# A nanobody against an Emiliania huxleyi thioredoxin-like protein

The nanobody covered a mostly helical surface, along with a short stretch of loop, on a thioredoxin-like fold domain-containing protein from Emiliania huxleyi. All structures and outcomes here were computed, and none was tested experimentally.

Target sequence: MVKWQIHLDLQCPHSKRVFDQLDDLKAAFGDEYEISVVLTALPFHHNAFYAMQGAYAVESLAGAAARDMFIKEAFAQQGTFENSPTAAMPRSKVLELFAGIAEQACK

Starting nanobody: EVQLVESGGGVVQPGGSLRLSCVASRIISNLDTIAWYRQTPGNQRDWLATILDEGYTAYADSVKGRFTVSRDNAKNTVYLQMNSLRPEDTALYYCRDLRRLYWGQGTLVTVSS

Structure prediction before any mutation:
């Protein structure tokens, strides 16, 4: 089985659209490919690195299913974490928001 | 377990206004981060606006300038003021607690000419 890694940035709208279609992609190609998500953080996305850290921390603590729940929720809240809305927020507040997603994902 | 209840939906003509409310139905605790979403049949829920407990706000481009999210902490309530409504704003509107990941049941807004 051929491995296919899809690289997603949690702050990229294109990545969100790909993630929203992931089940269809797996249905179309999953017999031939083992499809997996690998996170990346583009430098101009101010909060992408924090989101990626949160996802990997969740995986370390509670496994891949919990990480996937974190990823799904981070994409669902993507607009809130954009550069402009968070420019005036303290960094500690942005980290609290991601920590809240992580806490729920680990339940 | 916290439940959220939306209210204020209804039928309005294009150009009109509505104010939606979101309240916690079971637990008297301060609302933290609340977001509004809307959904049309056959589509995913679209994010509209978010408000944090300190009052920081964020808006989707499609509603910026027309919709305003606000909170009244004394009433433990979040509002969505919707102005200059258009037929494409017709949808089921949900509030969501972004810390606890709960959805409300939704309130219907219909904008018809």
């Amino acid at each position: 089985m051929v491995k296919w890694q899809i690289h997603l940035d949690l702050q990229c709208p294109h990545s969100k659209r790909v993630f929203d279609q992931l089940d269809d992609l797996k249905a179309a190609f999953g017999d031939e490919y083992e499809i997996s998500v690998v996170l990346t953080a583009l430098p101009f996305h101010h909060n992408a690195f924090y989101a990626m850290q949160g996802a990997y921390a969740v995986e370390s603590l509670a496994g891949a299913a919990a990480r996937d729940m974190f990823i799904k929720e981070a994409f669902a809240q993507q607009g809130t974490f954009e550069n402009s809305p968070t420019a005036a927020m303290p960094r500690s507040k942005v980290l609290e928001l991601f920590a809240g997603i992580a806490e729920q994902a680990c339940k | 377990e916290v439940q959220l209840v939306e209210s204020g939906g209804g039928v309005v003509q294009p150009g009109g206004s509505l104010r939606l409310s979101c309240v916690a139905s079971r637990i008297i605790s301060n609302l933290d981060t609340i977001a509004w979403y809307r959904q049309t049949p056959g589509n995913q829920r679209d994010w509209l606006a978010t408000i944090l407990d300190e009052g920081y706000t964020a808006y989707a481009d499609s509603v910026k300038g027309r919709f305003t999210v606000s909170r009244d902490n004394a009433k433990n309530t979040v509002y969505l003021q919707m102005n200059s409504l258009r037929p494409e704003d017709t949808a089921l509107y949900y509030c969501r607690d972004l810390r606890r990941l709960y959805w409300g049941q939704g309130t219907l807004v219909t904008v018809s000419s």

Numbering runs sequentially along each chain and follows no antibody scheme. At the start, the binder's CDR2 lay against the target's A88–P90 loop and K93, CDR1 touched L97, and CDR3 reached E73, Q77, E103 and Q104. The framework met the target's A76, G79 and T80.

## 1. L98I

The CDR3 change L98I sent computed binding sharply down. Leucine had rested against the target's Q77 and hydrogen-bonded to it through its backbone, whereas the candidate could not be placed reliably. Isoleucine branches closer to the backbone, which may have disturbed that arrangement.

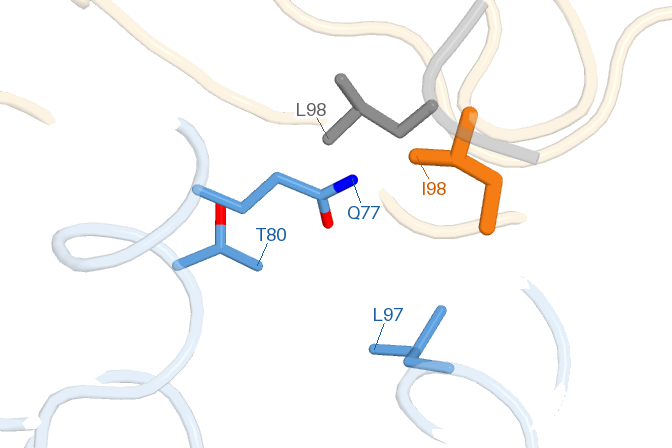
L98I overlaid on the earlier pose, with the old side chain gray, the new one orange and target residues Q77, T80 and L97 blue. In every panel, a dashed line is a polar contact in that particular model; the description keeps to bonds found in a majority of the models.

## 2. R96D

R96D, also in CDR3, was predicted to be damaging. Arginine had formed a salt bridge with the target's E73, and no dependable pose emerged with aspartate. The reversal probably traded attraction for repulsion.

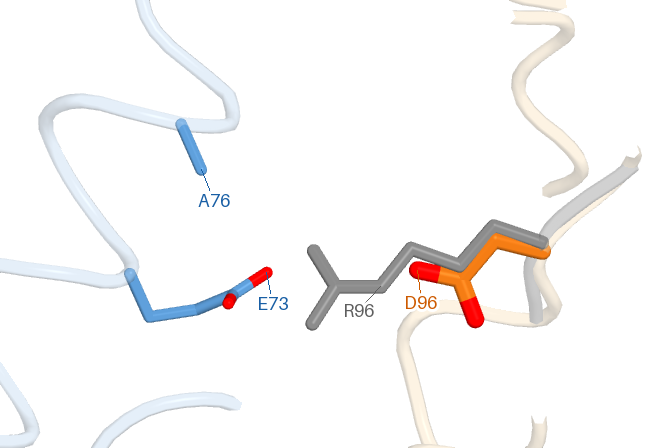
R96D on the earlier pose, beside target E73 and A76.

## 3. Y56K and R100Y

Pairing Y56K in CDR2 with R100Y in CDR3 gave a candidate far inferior by the score. Y56 had lain against the target's A88, M89 and P90, while R100 only grazed Q104. The new complex was uncertain. Lost loop packing seemed the likelier cause, though the pair could not establish that.

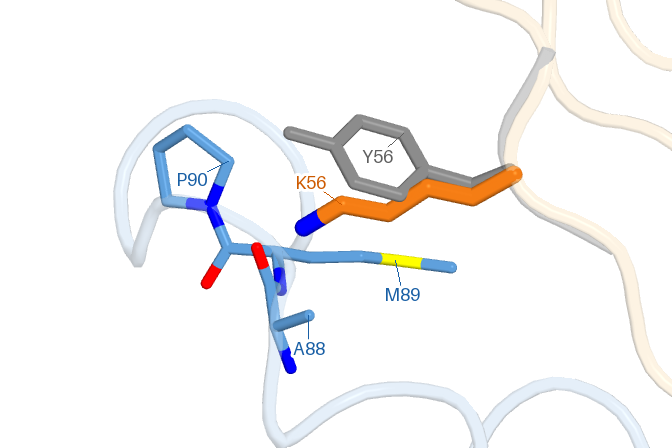
Y56K on the earlier pose, against target A88, M89 and P90.

## 4. Y56Q

Y56Q alone had a strongly negative predicted effect. No convincing pose remained, suggesting that a flexible amide could not replace the broad ring against the target's A88, M89 and P90. A need for that ring would also fit the lysine result.

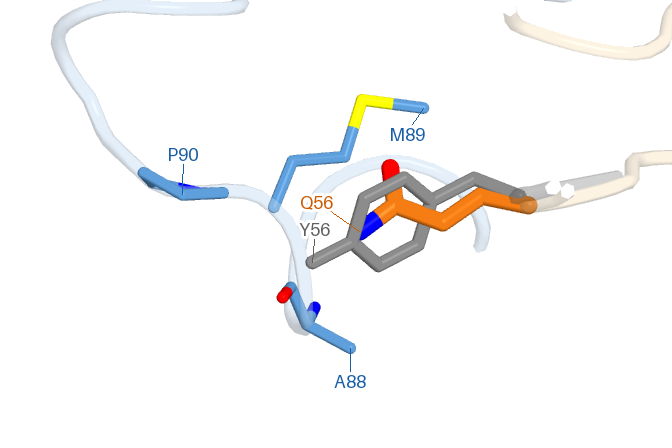
Y56Q on the earlier pose, against target A88, M89 and P90.

## 5. L52N

With L52N in CDR2, computed binding fell steeply. Leucine had nestled against the target's M89 and K93, and the candidate had no clear placement. The shorter, polar asparagine was probably a poor partner for methionine and the hydrocarbon stem of lysine.

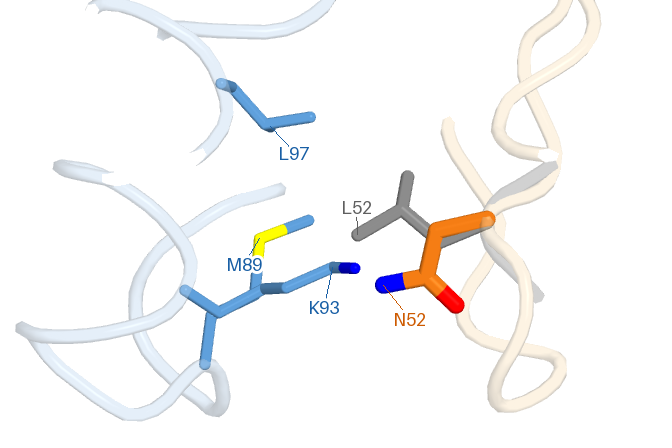
L52N on the earlier pose, near target M89, K93 and L97.

## 6. N30S

The CDR1 change N30S was predicted to be tolerated. Neither side chain kept a steady contact with the target, consistent with the neutral result. The starting sequence remained the best design so far.

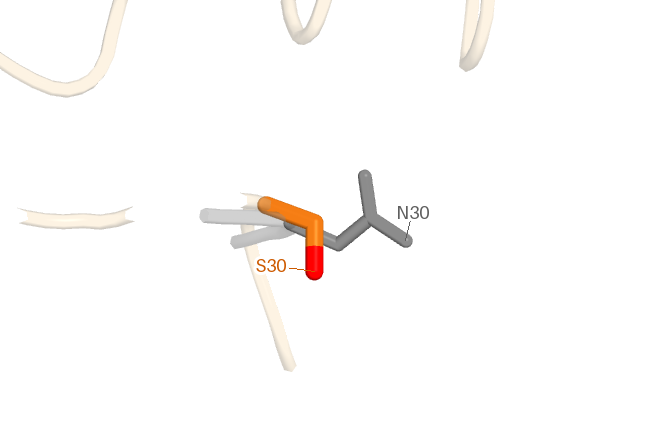
N30S, with no target residue close enough to draw.

## 7. R99Y

R99Y in CDR3 was inferior by the score. Arginine had paired with the target's E103, and the tyrosine candidate lacked a trustworthy pose. Either the lost charge or the bulky ring could have been responsible.

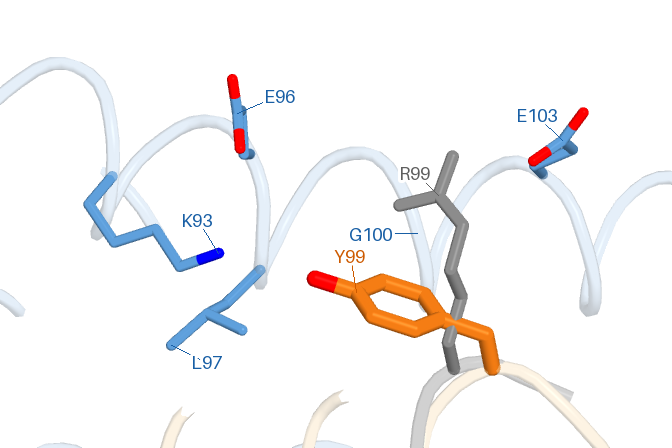
R99Y on the earlier pose, among target K93, E96, L97, G100 and E103.

## 8. R99H

R99H left computed binding about level and was not kept. Histidine gave up the salt bridge to the target's E103 but leaned on G100, with its backbone hydrogen-bonded to Q104. That bridge therefore looked replaceable, and tyrosine's trouble may have been its size or shape.

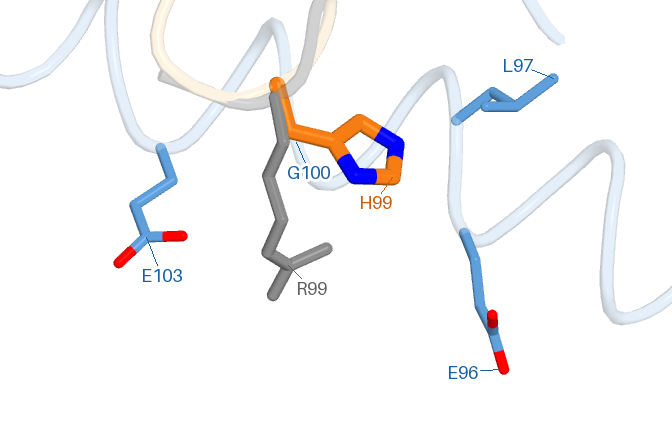
R99H near target E96, L97, G100 and E103.

## 9. L98F

The CDR3 change L98F was predicted to be severely damaging. Leucine's packing and backbone hydrogen bond at the target's Q77 gave way to an uncertain complex. Both isoleucine and phenylalanine are hydrophobic, so greasiness alone apparently did not satisfy this site.

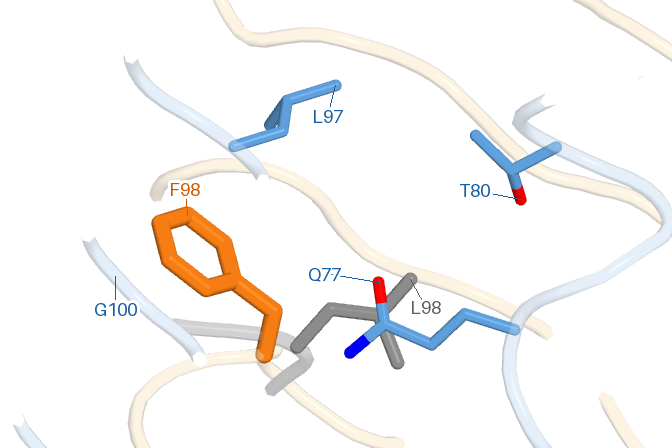
L98F on the earlier pose, near target Q77, T80, L97 and G100.

## 10. L101T

L101T in CDR3 lowered computed binding. Leucine had lain along the target's E73 and Q104. The smaller, more polar threonine may have covered them less well, although there was no reliable pose to confirm it.

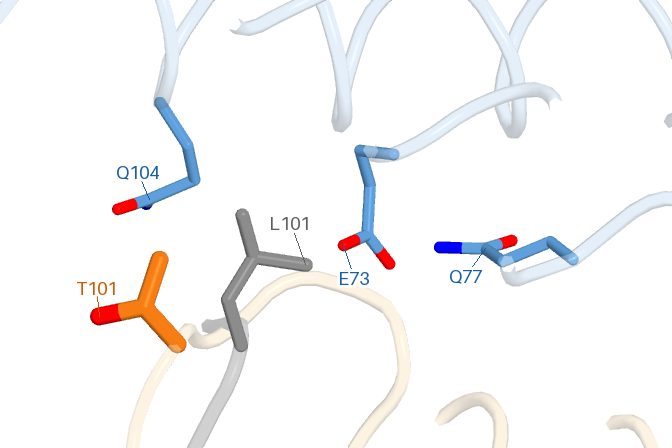
L101T on the earlier pose, beside target E73, Q77 and Q104.

## 11. T33Y and A58S

Together, T33Y in CDR1 and A58S in CDR2 had a roughly neutral predicted effect. Y33 kept threonine's contact with the target's L97 and added T80. A58 had rested on the target's P85, whereas S58 only brushed P85, A88 and M89.

The binder also shifted. Its W47 left the target's G79 for S84 and P85, its T50 switched a hydrogen bond from T80 to the P85 backbone, and its Y37 lost one to the A76 backbone. Gains and losses seemingly cancelled, and neither change was kept.

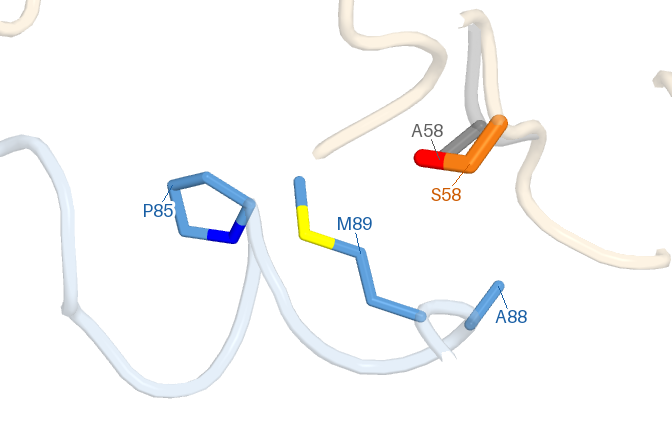
A58S near target P85, A88 and M89, with the old binder overlaid on the new pose.

## 12. E54Y

For E54Y in CDR2, the predicted effect was negative. Glutamate had lain against the target's K93 and formed a salt bridge with it. The candidate could not be positioned with confidence, perhaps because a large neutral ring suited this charged patch poorly.

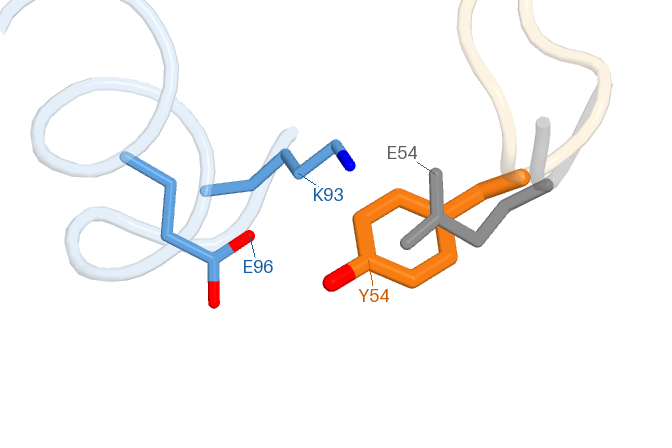
E54Y on the earlier pose, beside target K93 and E96.

## 13. T33H

T33H in CDR1 was superior by the score and became the best design so far. Threonine had sat against the target's L97, while histidine only skimmed K93 and L97. The binder's L52 gained contact with L97, but its D53 came near the like-charged E96, its E54 lost both packing and salt bridge at K93, and its Y56 left A88. These contacts did not readily explain the gain.

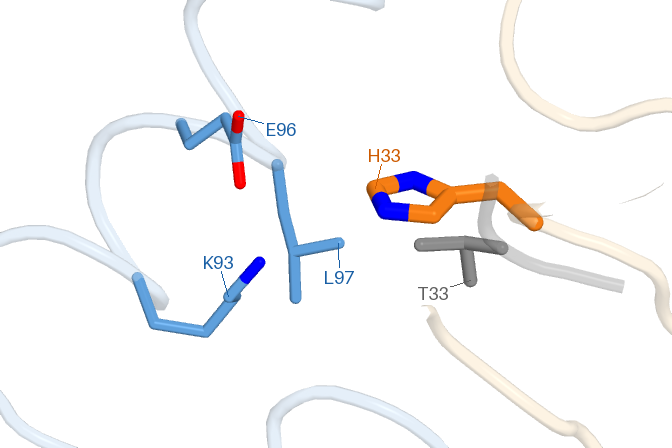
T33H near target K93, E96 and L97.

## 14. E54D

Added to the T33H design, E54D in CDR2 made little difference to computed binding and was dropped. E54 had no persistent contact in that design. Aspartate, in a different pose, bridged to the target's K93 but also approached E96, so attraction and repulsion may have balanced.

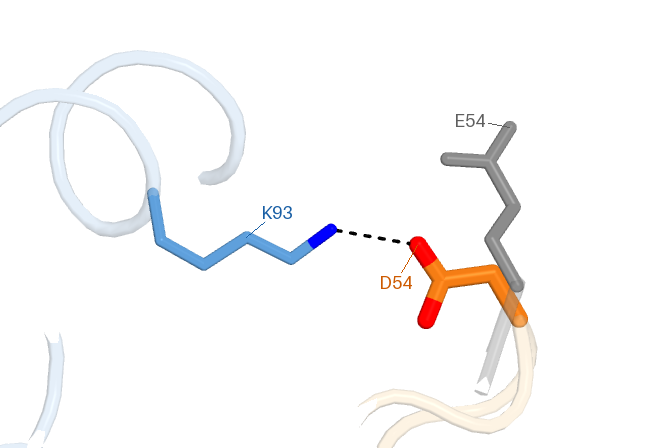
E54D beside target K93, with the old binder overlaid on the new pose.

## 15. D53E and R99Q

The combination of D53E in CDR2 and R99Q in CDR3 was predicted to be damaging. E53 lost aspartate's salt bridge to the target's K93 while staying near the acidic E96. R99 had by now paired with that same E96, and glutamine lost this bridge, keeping only the backbone hydrogen bond to the target's Q104. Either lost pairing could have contributed.

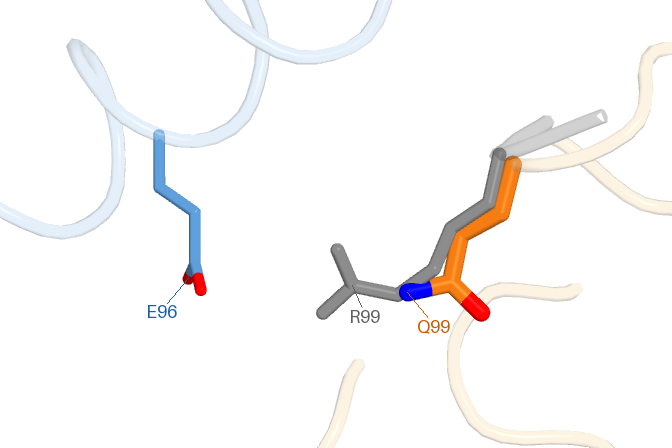
R99Q beside target E96.

## 16. T50D

T50D in CDR2 was far inferior by the score. Threonine had both touched and hydrogen-bonded to the target's T80, and aspartate yielded no credible pose. Placing a charge in this close, neutral contact probably carried a desolvation cost.

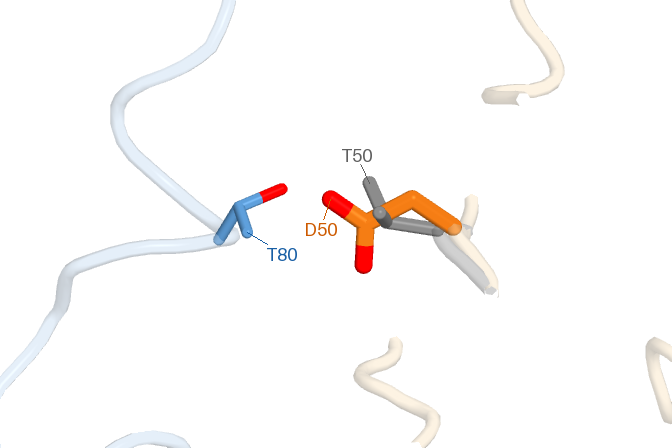
T50D on the earlier pose, beside target T80.

## 17. R100L

R100L in CDR3 was predicted to be tolerated, without a gain, and was not carried forward. Both side chains merely grazed the target's Q104, as might be expected at the interface rim. Elsewhere, the binder's W47 gained contact with T80 and its R99 lost the bridge to E96.

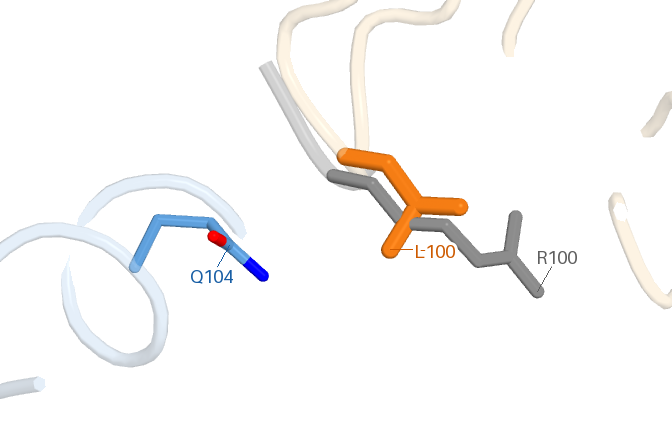
R100L beside target Q104.

## 18. L98H

With L98H in CDR3, computed binding went up, and the change joined T33H in the best design so far. In the T33H design, leucine had touched the target's Q77 without the original backbone hydrogen bond. Histidine kept the packing and restored that bond. Its compact polar ring may suit glutamine better than isoleucine or phenylalanine did, though those were tried before T33H.

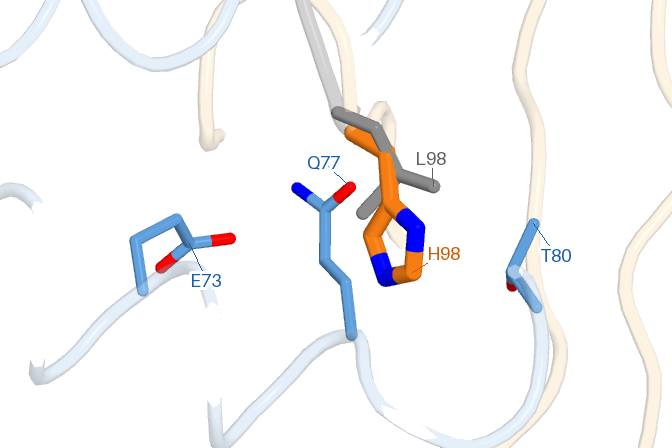
L98H near target E73, Q77 and T80.

## 19. D32E and L101F

D32E in CDR1 and L101F in CDR3 were jointly predicted to be advantageous, and both were kept. Neither acid at position 32 held a steady target contact. Phenylalanine retained leucine's contacts with the target's E73 and Q104 and reached the hydrophobic M69 and I101.

The binder's E54 also regained its packing and salt bridge at K93, and its R99 exchanged the bond to Q104 for one to the G100 backbone. The added hydrophobic packing was a plausible source of the gain, but L101F was never tried alone.

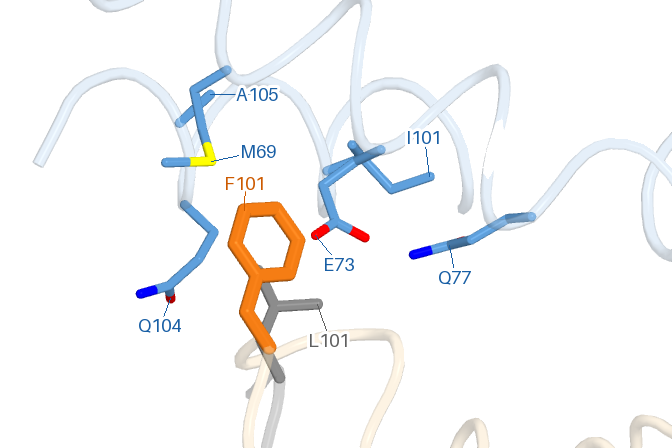
L101F among target M69, E73, Q77, I101, Q104 and A105.

## The resulting design

The best design overall carried D32E, T33H, L98H and L101F. It was far superior to the start by the score, and its interface was predicted with moderate confidence.

Final nanobody: EVQLVESGGGVVQPGGSLRLSCVASRIISNLEHIAWYRQTPGNQRDWLATILDEGYTAYADSVKGRFTVSRDNAKNTVYLQMNSLRPEDTALYYCRDHRRFYWGQGTLVTVSS

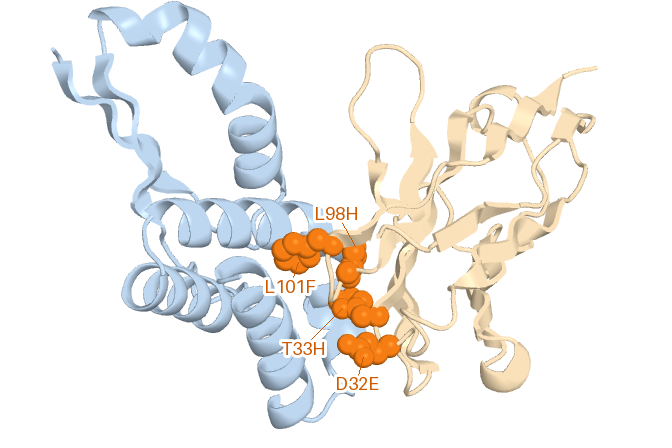
The whole final complex, with the target pale blue, the binder pale orange and side chains that differ from the start as orange spheres.

## What this target wants from a binder

In CDR2, the predictions favored an aromatic Y56 on the target's loop around M89, a hydrophobic L52 against M89 and L97, and a small, neutral T50 hydrogen-bonded to T80. Acidic side chains at binder positions 53 and 54 complemented the target's K93, although its E96 lay close enough to risk repulsion. The framework's Y37 and W47 added contacts at A76 and G79 but were never varied.

In CDR3, they favored a positive R96 opposite the target's E73, histidine at 98 against Q77, and probably a large hydrophobic side chain at 101 reaching the target's M69 and I101. Histidine was also favored at binder position 33, for unclear reasons, while N30S, R99H and R100L were tolerated.

The binder changes to avoid, by these predictions, were flexible polar replacements at 52 and 56, aspartate at 50 or 96, isoleucine or phenylalanine at 98, tyrosine at 54 or 99, and threonine at 101.